# Designing an antibody Fv against large ribosomal subunit protein uL18

Target, uL18: MKYTRKDSIIKRHRRVRKKVFGTSERPRLSVFRSNMHIYAQVIDDTKQHTLVAASTLEAEVKSTIKSGANCDASIQIGKLIAQRSLEKGIEKVVFDRGGNLYHGRVKALAEAAREAGLDF

Starting Fv, numbered sequentially along each chain: VH: QVQLVESGPALVKPTQTLTLTCSFSGFSLPAKALIFSWIRQPPGKALEWLALIRGSDKKFYSSSLKTRLTISKDTSKSQVVLTMTNMDPVDTATYYCARVKYDWLEGAWYPDLWGRGTLVTVSS VL: QPVLTQPPSASGTPGQRVTISCSGSSSNIGRYGVSWYQQVPGTAPKLLIYGNNKRPSGVPDRFSGSKSATSASLAISGLQSEDEADYYCAAWDSSNRFATVFGGGTKLTVL

Folding the sequences together gives this model.
């Protein structure tokens, strides 16, 4: 039995279907971390549009933290993205850990967002 | 401008079901972003939290009263409704509807705006 | 019993400073921001302080709040006769999600 081009296409579609997709009713909460900072976005993938964003680069966040690279900063971003989302009527999201393990800073952000009231 | 107005006042008999409606208006946020709570105060006594409803219609109830309480929100009518079953004279109180906000810095939800309240009397 | 503990009464003379304490636990005041409410008899509660020490628009700066560990305090400076009211502290509690826990209230008398 040969491995066909059709089998290769099916495998690619399976990988694409595993990708997190946000709708207008349940947008995607995406997390990006760098060595120095953490970023969160709420994205409507049907419109390719960022609805809400928060990061440790913002002046009002900097005044409340010592470092943009730790779990405390990630907690603050989780709270802030949740507040901004809720003010726009966005409560239900689908979480996109962005290839990161659900651990450390990513977990801290997600759990703070849930505690603040995002549903995912 | 911004208003929360509870229905009533009401006189109910023991064992009857209380239904209260809170009409809300004048908020700058969309109705689906608004979060409401019901809070009561027996005469001369402290405030007691009853229930909360979120924009997603997710609902939370006082653990001691949850079997008697139902909260709902109709954003098309700009209303929040509280139903409380099996009323008893100890449930006589002023009932308040409140808007609830989140403070991200201190990580807390808090009632920030209150209706004028409505007296509910449960006859003996 | 209220989850948060307040003195049942407080008093002062016009122009003085009065403080009202609020004692909680690590599951509420120790973890989350405290809010304070003024209730003039016969009226609804009004927000005075949120997030421990923040005043909403329209609240005079003679009202201030603070928190240390599991306790909070409301201070009223330059006391005026219209400050005679009941005062409640409130906090969110981690043991019951989205529940607000209240203090028993403090009746403030202006002498």
């Amino acid at each position: 039995m040969k491995y066909t081009r059709k089998d290769s296409i099916i495998k690619r579609h399976r990988r694409v279907r595993k990708k997190v997709f946000g709708t207008s009713e349940r947008p995607r909460l995406s997390v990006f971390r760098s060595n120095m900072h953490i970023y969160a976005q709420v994205i409507d993938d049907t419109k390719q549009h960022t609805l809400v964003a928060a990061s440790t680069l913002e002046a009002e966040v900097k005044s409340t933290i010592k470092s943009g690279a730790n779990c405390d900063a990630s907690i603050q971003i989780g709270k802030l993205i949740a507040q901004r989302s809720l003010e726009k009527g966005i409560e239900k999201v689908v979480f996109d850990r962005g290839g990161n393990l659900y651990h450390g800073r990513v977990k801290a952000l997600a759990e703070a967002a849930r505690e603040a009231g995002l549903d995912f | 401008q911004v208003q929360l107005v509870e229905s009533g006042p009401a006189l109910v008999k023991p064992t009857q079901t209380l239904t209260l409606t809170c009409s809300f208006s004048g908020f700058s946020l969309p109705a689906k972003a608004l979060i409401f709570s019901w809070i009561r105060q027996p005469p001369g006594k402290a405030l007691e939290w009853l229930a909360l409803i979120r924009g997603s219609d997710k609902k939370f109830y006082s653990s001691s009263l949850k079997t008697r309480l139902t909260i709902s929100k109709d954003t098309s009518k700009s209303q929040v409704v509280l139903t409380m079953t099996n009323m008893d004279p100890v449930d006589t109180a002023t009932y308040y509807c409140a808007r609830v906000k989140y403070d991200w810095l201190e990580g807390a939800w808090y009632p920030d705006l209150w209706g004028r309240g409505t007296l509910v009397t449960v006859s003996s | 019993q209220p989850v948060l503990t307040q003195p049942p009464s407080a008093s002062g003379t016009p122009g003085q400073r009065v403080t009202i304490s609020c004692s909680g636990s690590s599951s509420n005041i120790g973890r989350y921001g405290v809010s304070w409410y003024q209730q003039v008899p016969g009226t609804a509660p009004k927000l005075l302080i949120y997030g421990n020490n923040k005043r909403p628009s329209g609240v005079p700066d003679r009202f201030s709040g603070s928190k240390s560990a599991t306790s909070a305090s409301l201070a009223i400076s330059g006391l005026q006769s219209e400050d005679e009211a009941d005062y409640y502290c409130a906090a969110w509690d981690s043991s019951n999600r989205f529940a607000t826990v209240f203090g028993g209230g403090t009746k403030l008398t202006v002498l």

Every structure and effect on binding here is computed, not measured.

## Candidate 1

The mutation is heavy D to H at position 103, in CDR-H3, where the aspartate makes no steady target contact. How does predicted affinity change?

Prediction: It rises, and this candidate becomes the incumbent. H103 grazes target Q83, whose backbone hydrogen bond partner switches from heavy Y102 to W104. Heavy A33 loses target E87, and heavy K58 its salt bridge to target D119. Shedding a negative charge may suit this glutamate-rich surface.

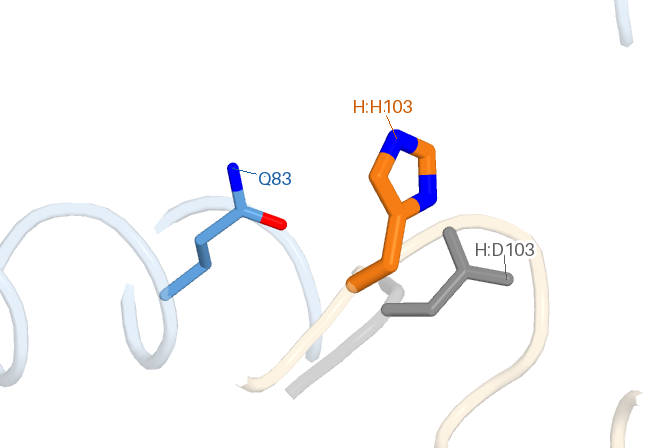
Heavy D to H at position 103 beside target Q83, with the old side chain gray, the new orange and the target blue. These views use one predicted model apiece and draw its polar contacts as dashes; the text follows the consensus of the predictions, so the two can differ.

## Candidate 2

Heavy A to E at position 31 comes with heavy W to F at position 109. A31 has no steady contact, while W109 rests on target L86. What would you expect for binding?

Prediction: Probably stronger, so both mutations carry forward. E31 makes no steady contact, F109 packs against target L86 and A116, and heavy A33 regains target E87. The smaller ring may fit this hydrophobic patch better, though neither mutation is tested alone.

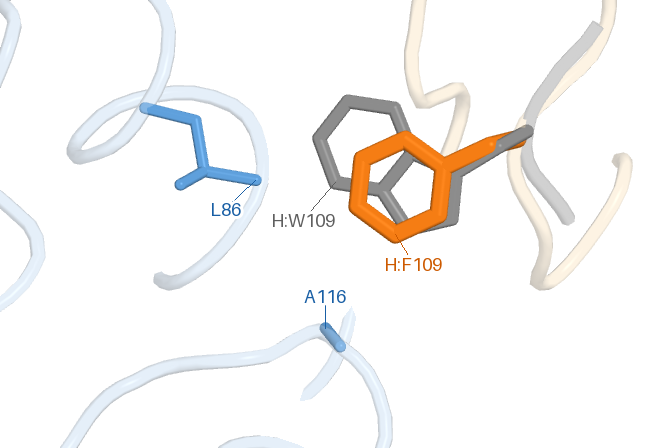
Heavy W to F at position 109, with target L86 and A116.

## Candidate 3

Heavy Y to F at position 102 comes with light F to K at position 98. Y102 lies against target K79, Q83, L86 and A116; F98 skims target E115. Is binding predicted to be tighter than the incumbent's?

Prediction: No, less tight. F102 keeps the tyrosine's contacts, but K98 finds no steady partner. Heavy F109 loses target A116, and light Y32 stops packing on target E115. Either the missing hydroxyl or the new charge could be responsible.

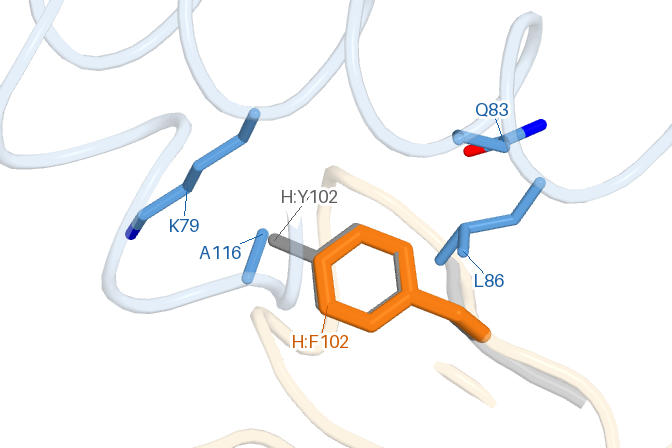
Heavy Y to F at position 102, with target K79, Q83, L86 and A116.

## Candidate 4

Heavy R to H at position 54 accompanies heavy Y to M at position 102. R54 forms a salt bridge with target E91 and a hydrogen bond to target G117's backbone; Y102 spans target K79, Q83, L86 and A116. Does the pair raise, lower or preserve predicted binding?

Prediction: It lowers it sharply, leaving no reliable pose. Histidine lacks arginine's reach and methionine lacks tyrosine's ring, but their effects cannot be separated.

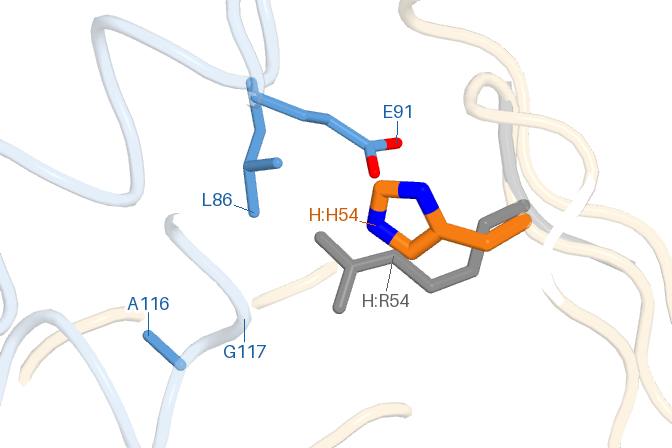
Heavy R to H at position 54, laid onto the earlier design's pose, with target L86, E91, A116 and G117.

## Candidate 5

The mutation is heavy S to G at position 56, in CDR-H2. The serine packs against target E91 and hydrogen bonds to it through both side chain and backbone. Is this worth synthesizing for tighter binding?

Prediction: No, it probably binds far worse. G56 keeps only the backbone bond. Heavy G55 loses its bond to target E91, heavy R54 its packing there, and heavy Y102 its contact with target L86. The hydroxyl likely helps hold the loop around the carboxylate.

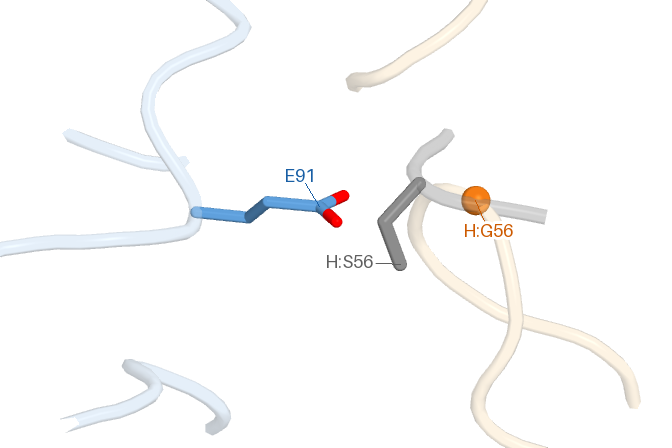
Heavy S to G at position 56, with target E91.

## Candidate 6

Heavy E to G at position 106 replaces a CDR-H3 residue with no steady target contact. What happens to predicted affinity?

Prediction: It rises, making this the incumbent. Glycine makes no steady contact either, so contacts do not explain the gain. Less negative charge or a freer backbone might help.

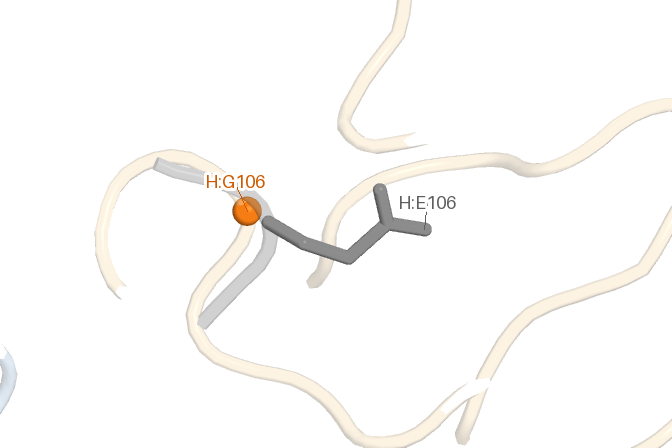
Heavy E to G at position 106, with no target residue close enough to draw.

## Candidate 7

Heavy R to W at position 54 replaces the arginine bonded to target E91 and G117. What do you expect this to do to binding?

Prediction: Probably little; the incumbent stays. W54 loses those bonds but packs against target L86, E91 and G117. Heavy K58 now forms a salt bridge with E91, while heavy S56 loses its backbone bond there. Broader packing and a substitute charge may offset the losses.

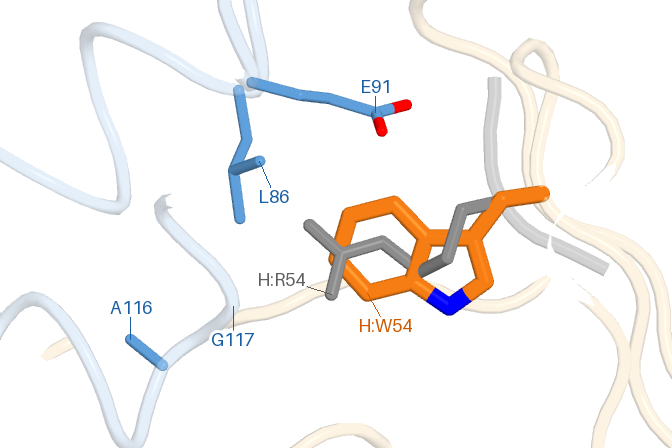
Heavy R to W at position 54, with target L86, E91, A116 and G117.

## Candidate 8

Heavy S to G at position 56 is paired with heavy G to E at position 107. S56 hydrogen bonds to target E91, and G107 brushes target K79. Is this predicted to bind more tightly than the incumbent?

Prediction: No, far less tightly. G56 only grazes target E91, though heavy K58 gains a salt bridge there. E107 pairs with target K79 but sits near the like-charged target E115. Heavy Y102 loses target K79 and L86, and heavy W104 loses target T64. Given candidate 5, losing the serine may be explanation enough.

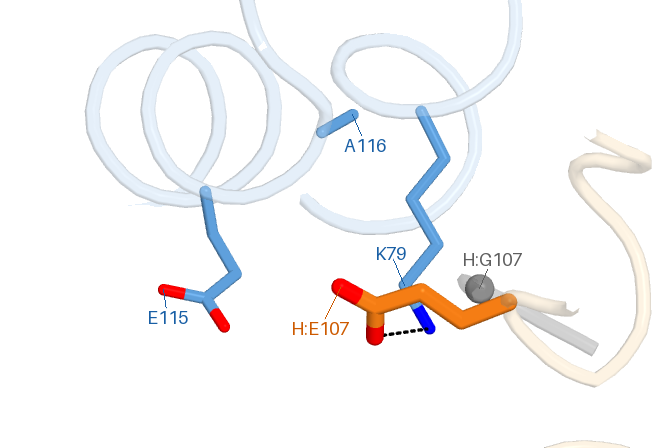
Heavy G to E at position 107, with target K79, E115 and A116.

## Candidate 9

Heavy G to R at position 55 joins heavy Y to S at position 102. G55's backbone bonds to target E91; Y102 covers target K79, Q83, L86 and A116. Is predicted binding raised, lowered or preserved?

Prediction: It is greatly lowered, and no dependable pose emerges. Arginine may distort the loop at target E91, serine may leave the tyrosine's patch uncovered, or both.

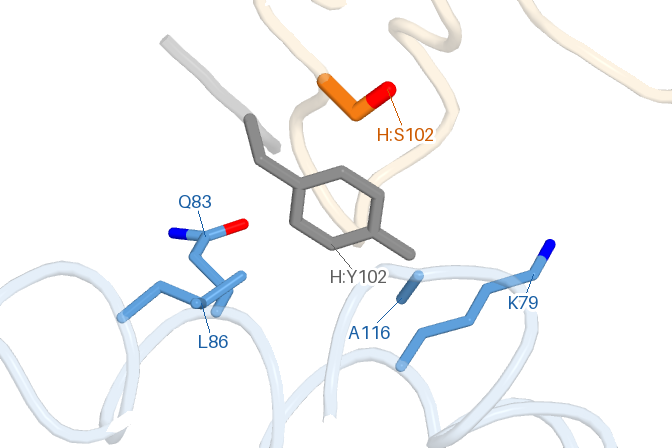
Heavy Y to S at position 102, with target K79, Q83, L86 and A116.

## Candidate 10

The mutation is heavy W to M at position 104. The tryptophan nestles against target E60, V61, T64, Q76, K79 and L80, and its backbone bonds to target Q83. Is this worth making for tighter binding?

Prediction: No, it probably binds much worse, and its pose is uncertain. A slim, flexible methionine likely cannot replace the broad ring against these helices.

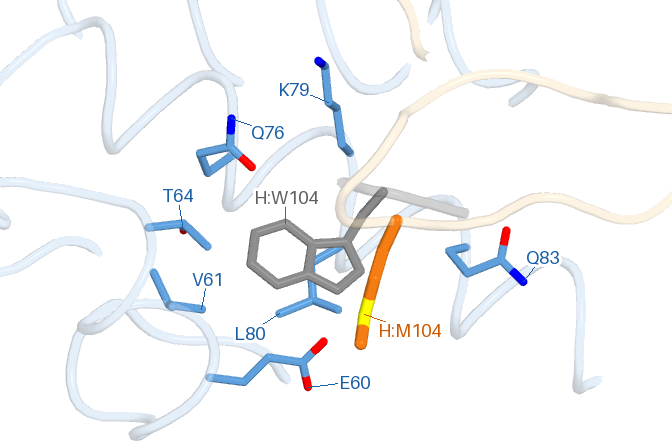
Heavy W to M at position 104, with target E60, V61, T64, Q76, K79, L80 and Q83.

## Candidate 11

Light F to M at position 98 changes a CDR-L3 residue that now has no steady target contact. How does predicted affinity respond?

Prediction: It holds about steady, so the incumbent remains. M98 also lacks a steady contact, and heavy R54 loses its bond to target G117. The ring here appears dispensable.

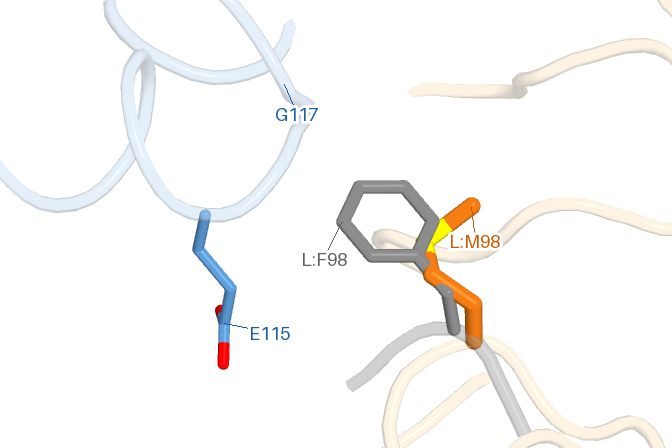
Light F to M at position 98, with target E115 and G117.

## Candidate 12

Heavy R to K at position 54 again replaces the partner of target E91 and G117. What effect on binding would you expect?

Prediction: Probably next to none, and the incumbent stands. K54 keeps the salt bridge and hydrogen bond, though not the packing on G117. Light R97 gains a bond to target R114's backbone. Lysine seems to do arginine's job, while candidate 7 suggests that charge is not the only solution.

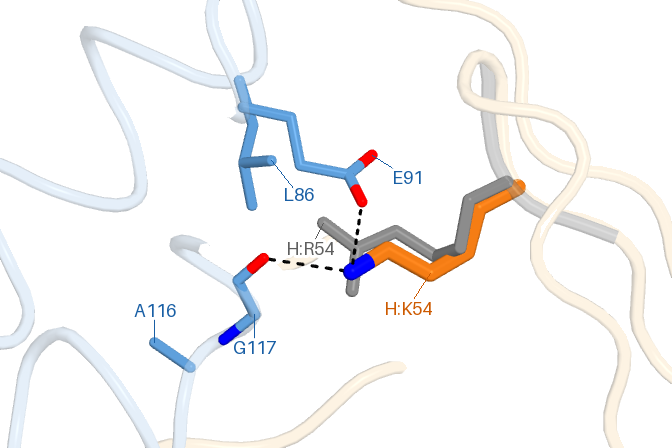
Heavy R to K at position 54, with target L86, E91, A116 and G117.

## Candidate 13

Heavy H to Y at position 103 replaces the histidine grazing target Q83. Is predicted binding tighter than the incumbent's?

Prediction: No, about as tight, so histidine stays. Y103 brushes target E60 and Q83, and heavy W104 gains packing on Q83. Both rings outdoing or matching the earlier gain fits the idea that removing aspartate matters more than these light contacts.

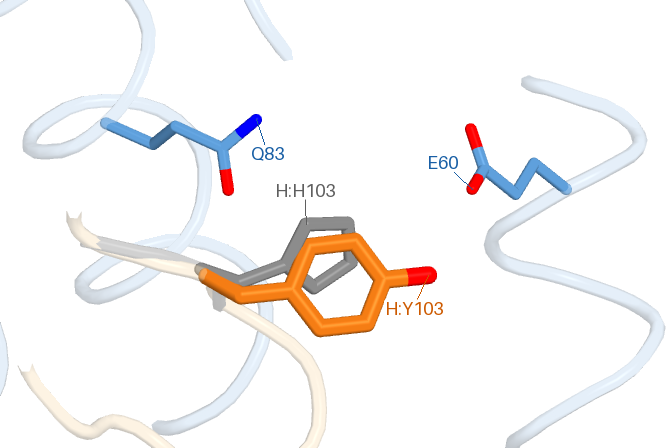
Heavy H to Y at position 103, with target E60 and Q83.

## Candidate 14

Heavy L to P at position 29 accompanies heavy A to D at position 33, both in CDR-H1. L29 skims target E87, and A33 packs against it. Does predicted binding rise, fall or hold?

Prediction: It falls. P29 has no steady contact, and D33 rests on target G89, which heavy K32 loses. Heavy W104 gains packing on target Q83. Aspartate may be repelled by target E87, or proline may reshape the loop.

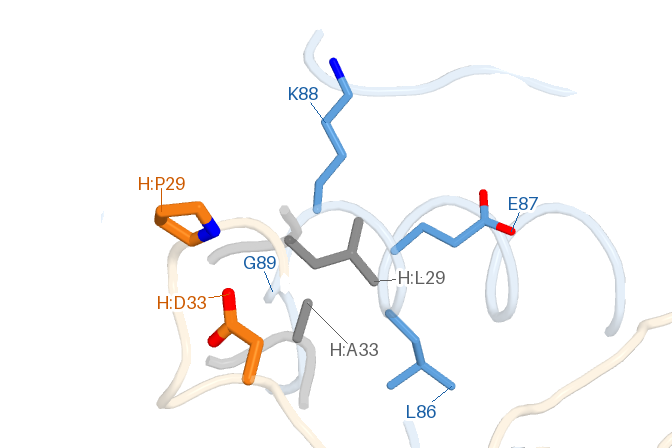
Heavy A to D at position 33 and L to P at position 29, with target L86, E87, K88 and G89.

## Candidate 15

Light R to H at position 97 replaces an arginine that lightly touches target R114 and E115. Is it worth synthesizing for tighter binding?

Prediction: Probably not; binding looks unchanged, and the incumbent stays. H97 makes no steady contact, suggesting that the arginine contributes little.

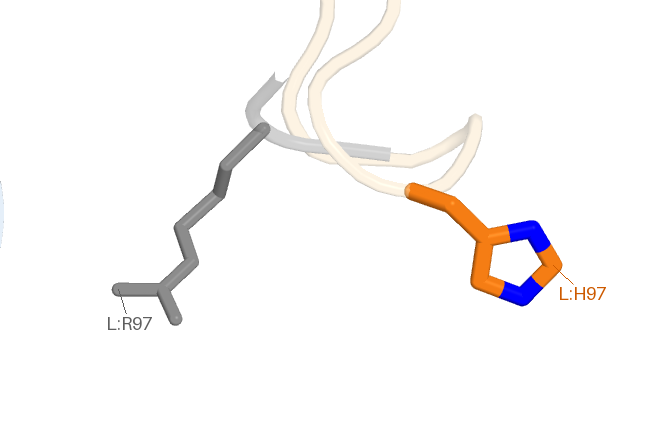
Light R to H at position 97, with the old binder laid onto the new pose and no target residue close enough to draw.

## The best design

Candidate 6 is best overall, with a confidently modelled interface and far better predicted binding than the start. Its mutations are all heavy: A to E at position 31, D to H at position 103, E to G at position 106, and W to F at position 109.

Final Fv: VH: QVQLVESGPALVKPTQTLTLTCSFSGFSLPEKALIFSWIRQPPGKALEWLALIRGSDKKFYSSSLKTRLTISKDTSKSQVVLTMTNMDPVDTATYYCARVKYHWLGGAFYPDLWGRGTLVTVSS VL: QPVLTQPPSASGTPGQRVTISCSGSSSNIGRYGVSWYQQVPGTAPKLLIYGNNKRPSGVPDRFSGSKSATSASLAISGLQSEDEADYYCAAWDSSNRFATVFGGGTKLTVL

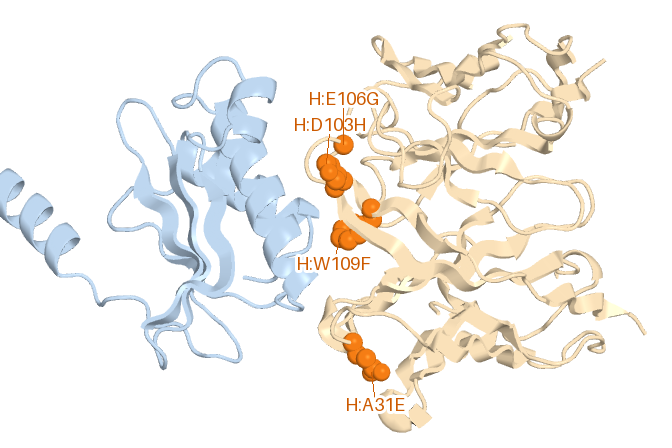
The whole final complex, with the target pale blue, the binder pale orange and side chains differing from the start as orange spheres.

## What this target wants

The predictions favor a broad tryptophan ring at heavy 104 against the target's helices, and serine at heavy 56 bonding to target E91, with heavy G55 alongside. Heavy 54 accepts arginine, lysine or tryptophan. The aromatic heavy Y102 and F109 cover target L86 and A116, although changes at both are tested only in pairs. Light R31 and Y32 engage target E115 but are never varied.

The predictions also favor replacing the acids at heavy 103 and 106, with histidine or tyrosine at the former and glycine at the latter. They argue against shrinking heavy W104 to methionine or removing the hydroxyl of heavy S56 and, less certainly, against replacing heavy Y102 or placing an acid beside target E87.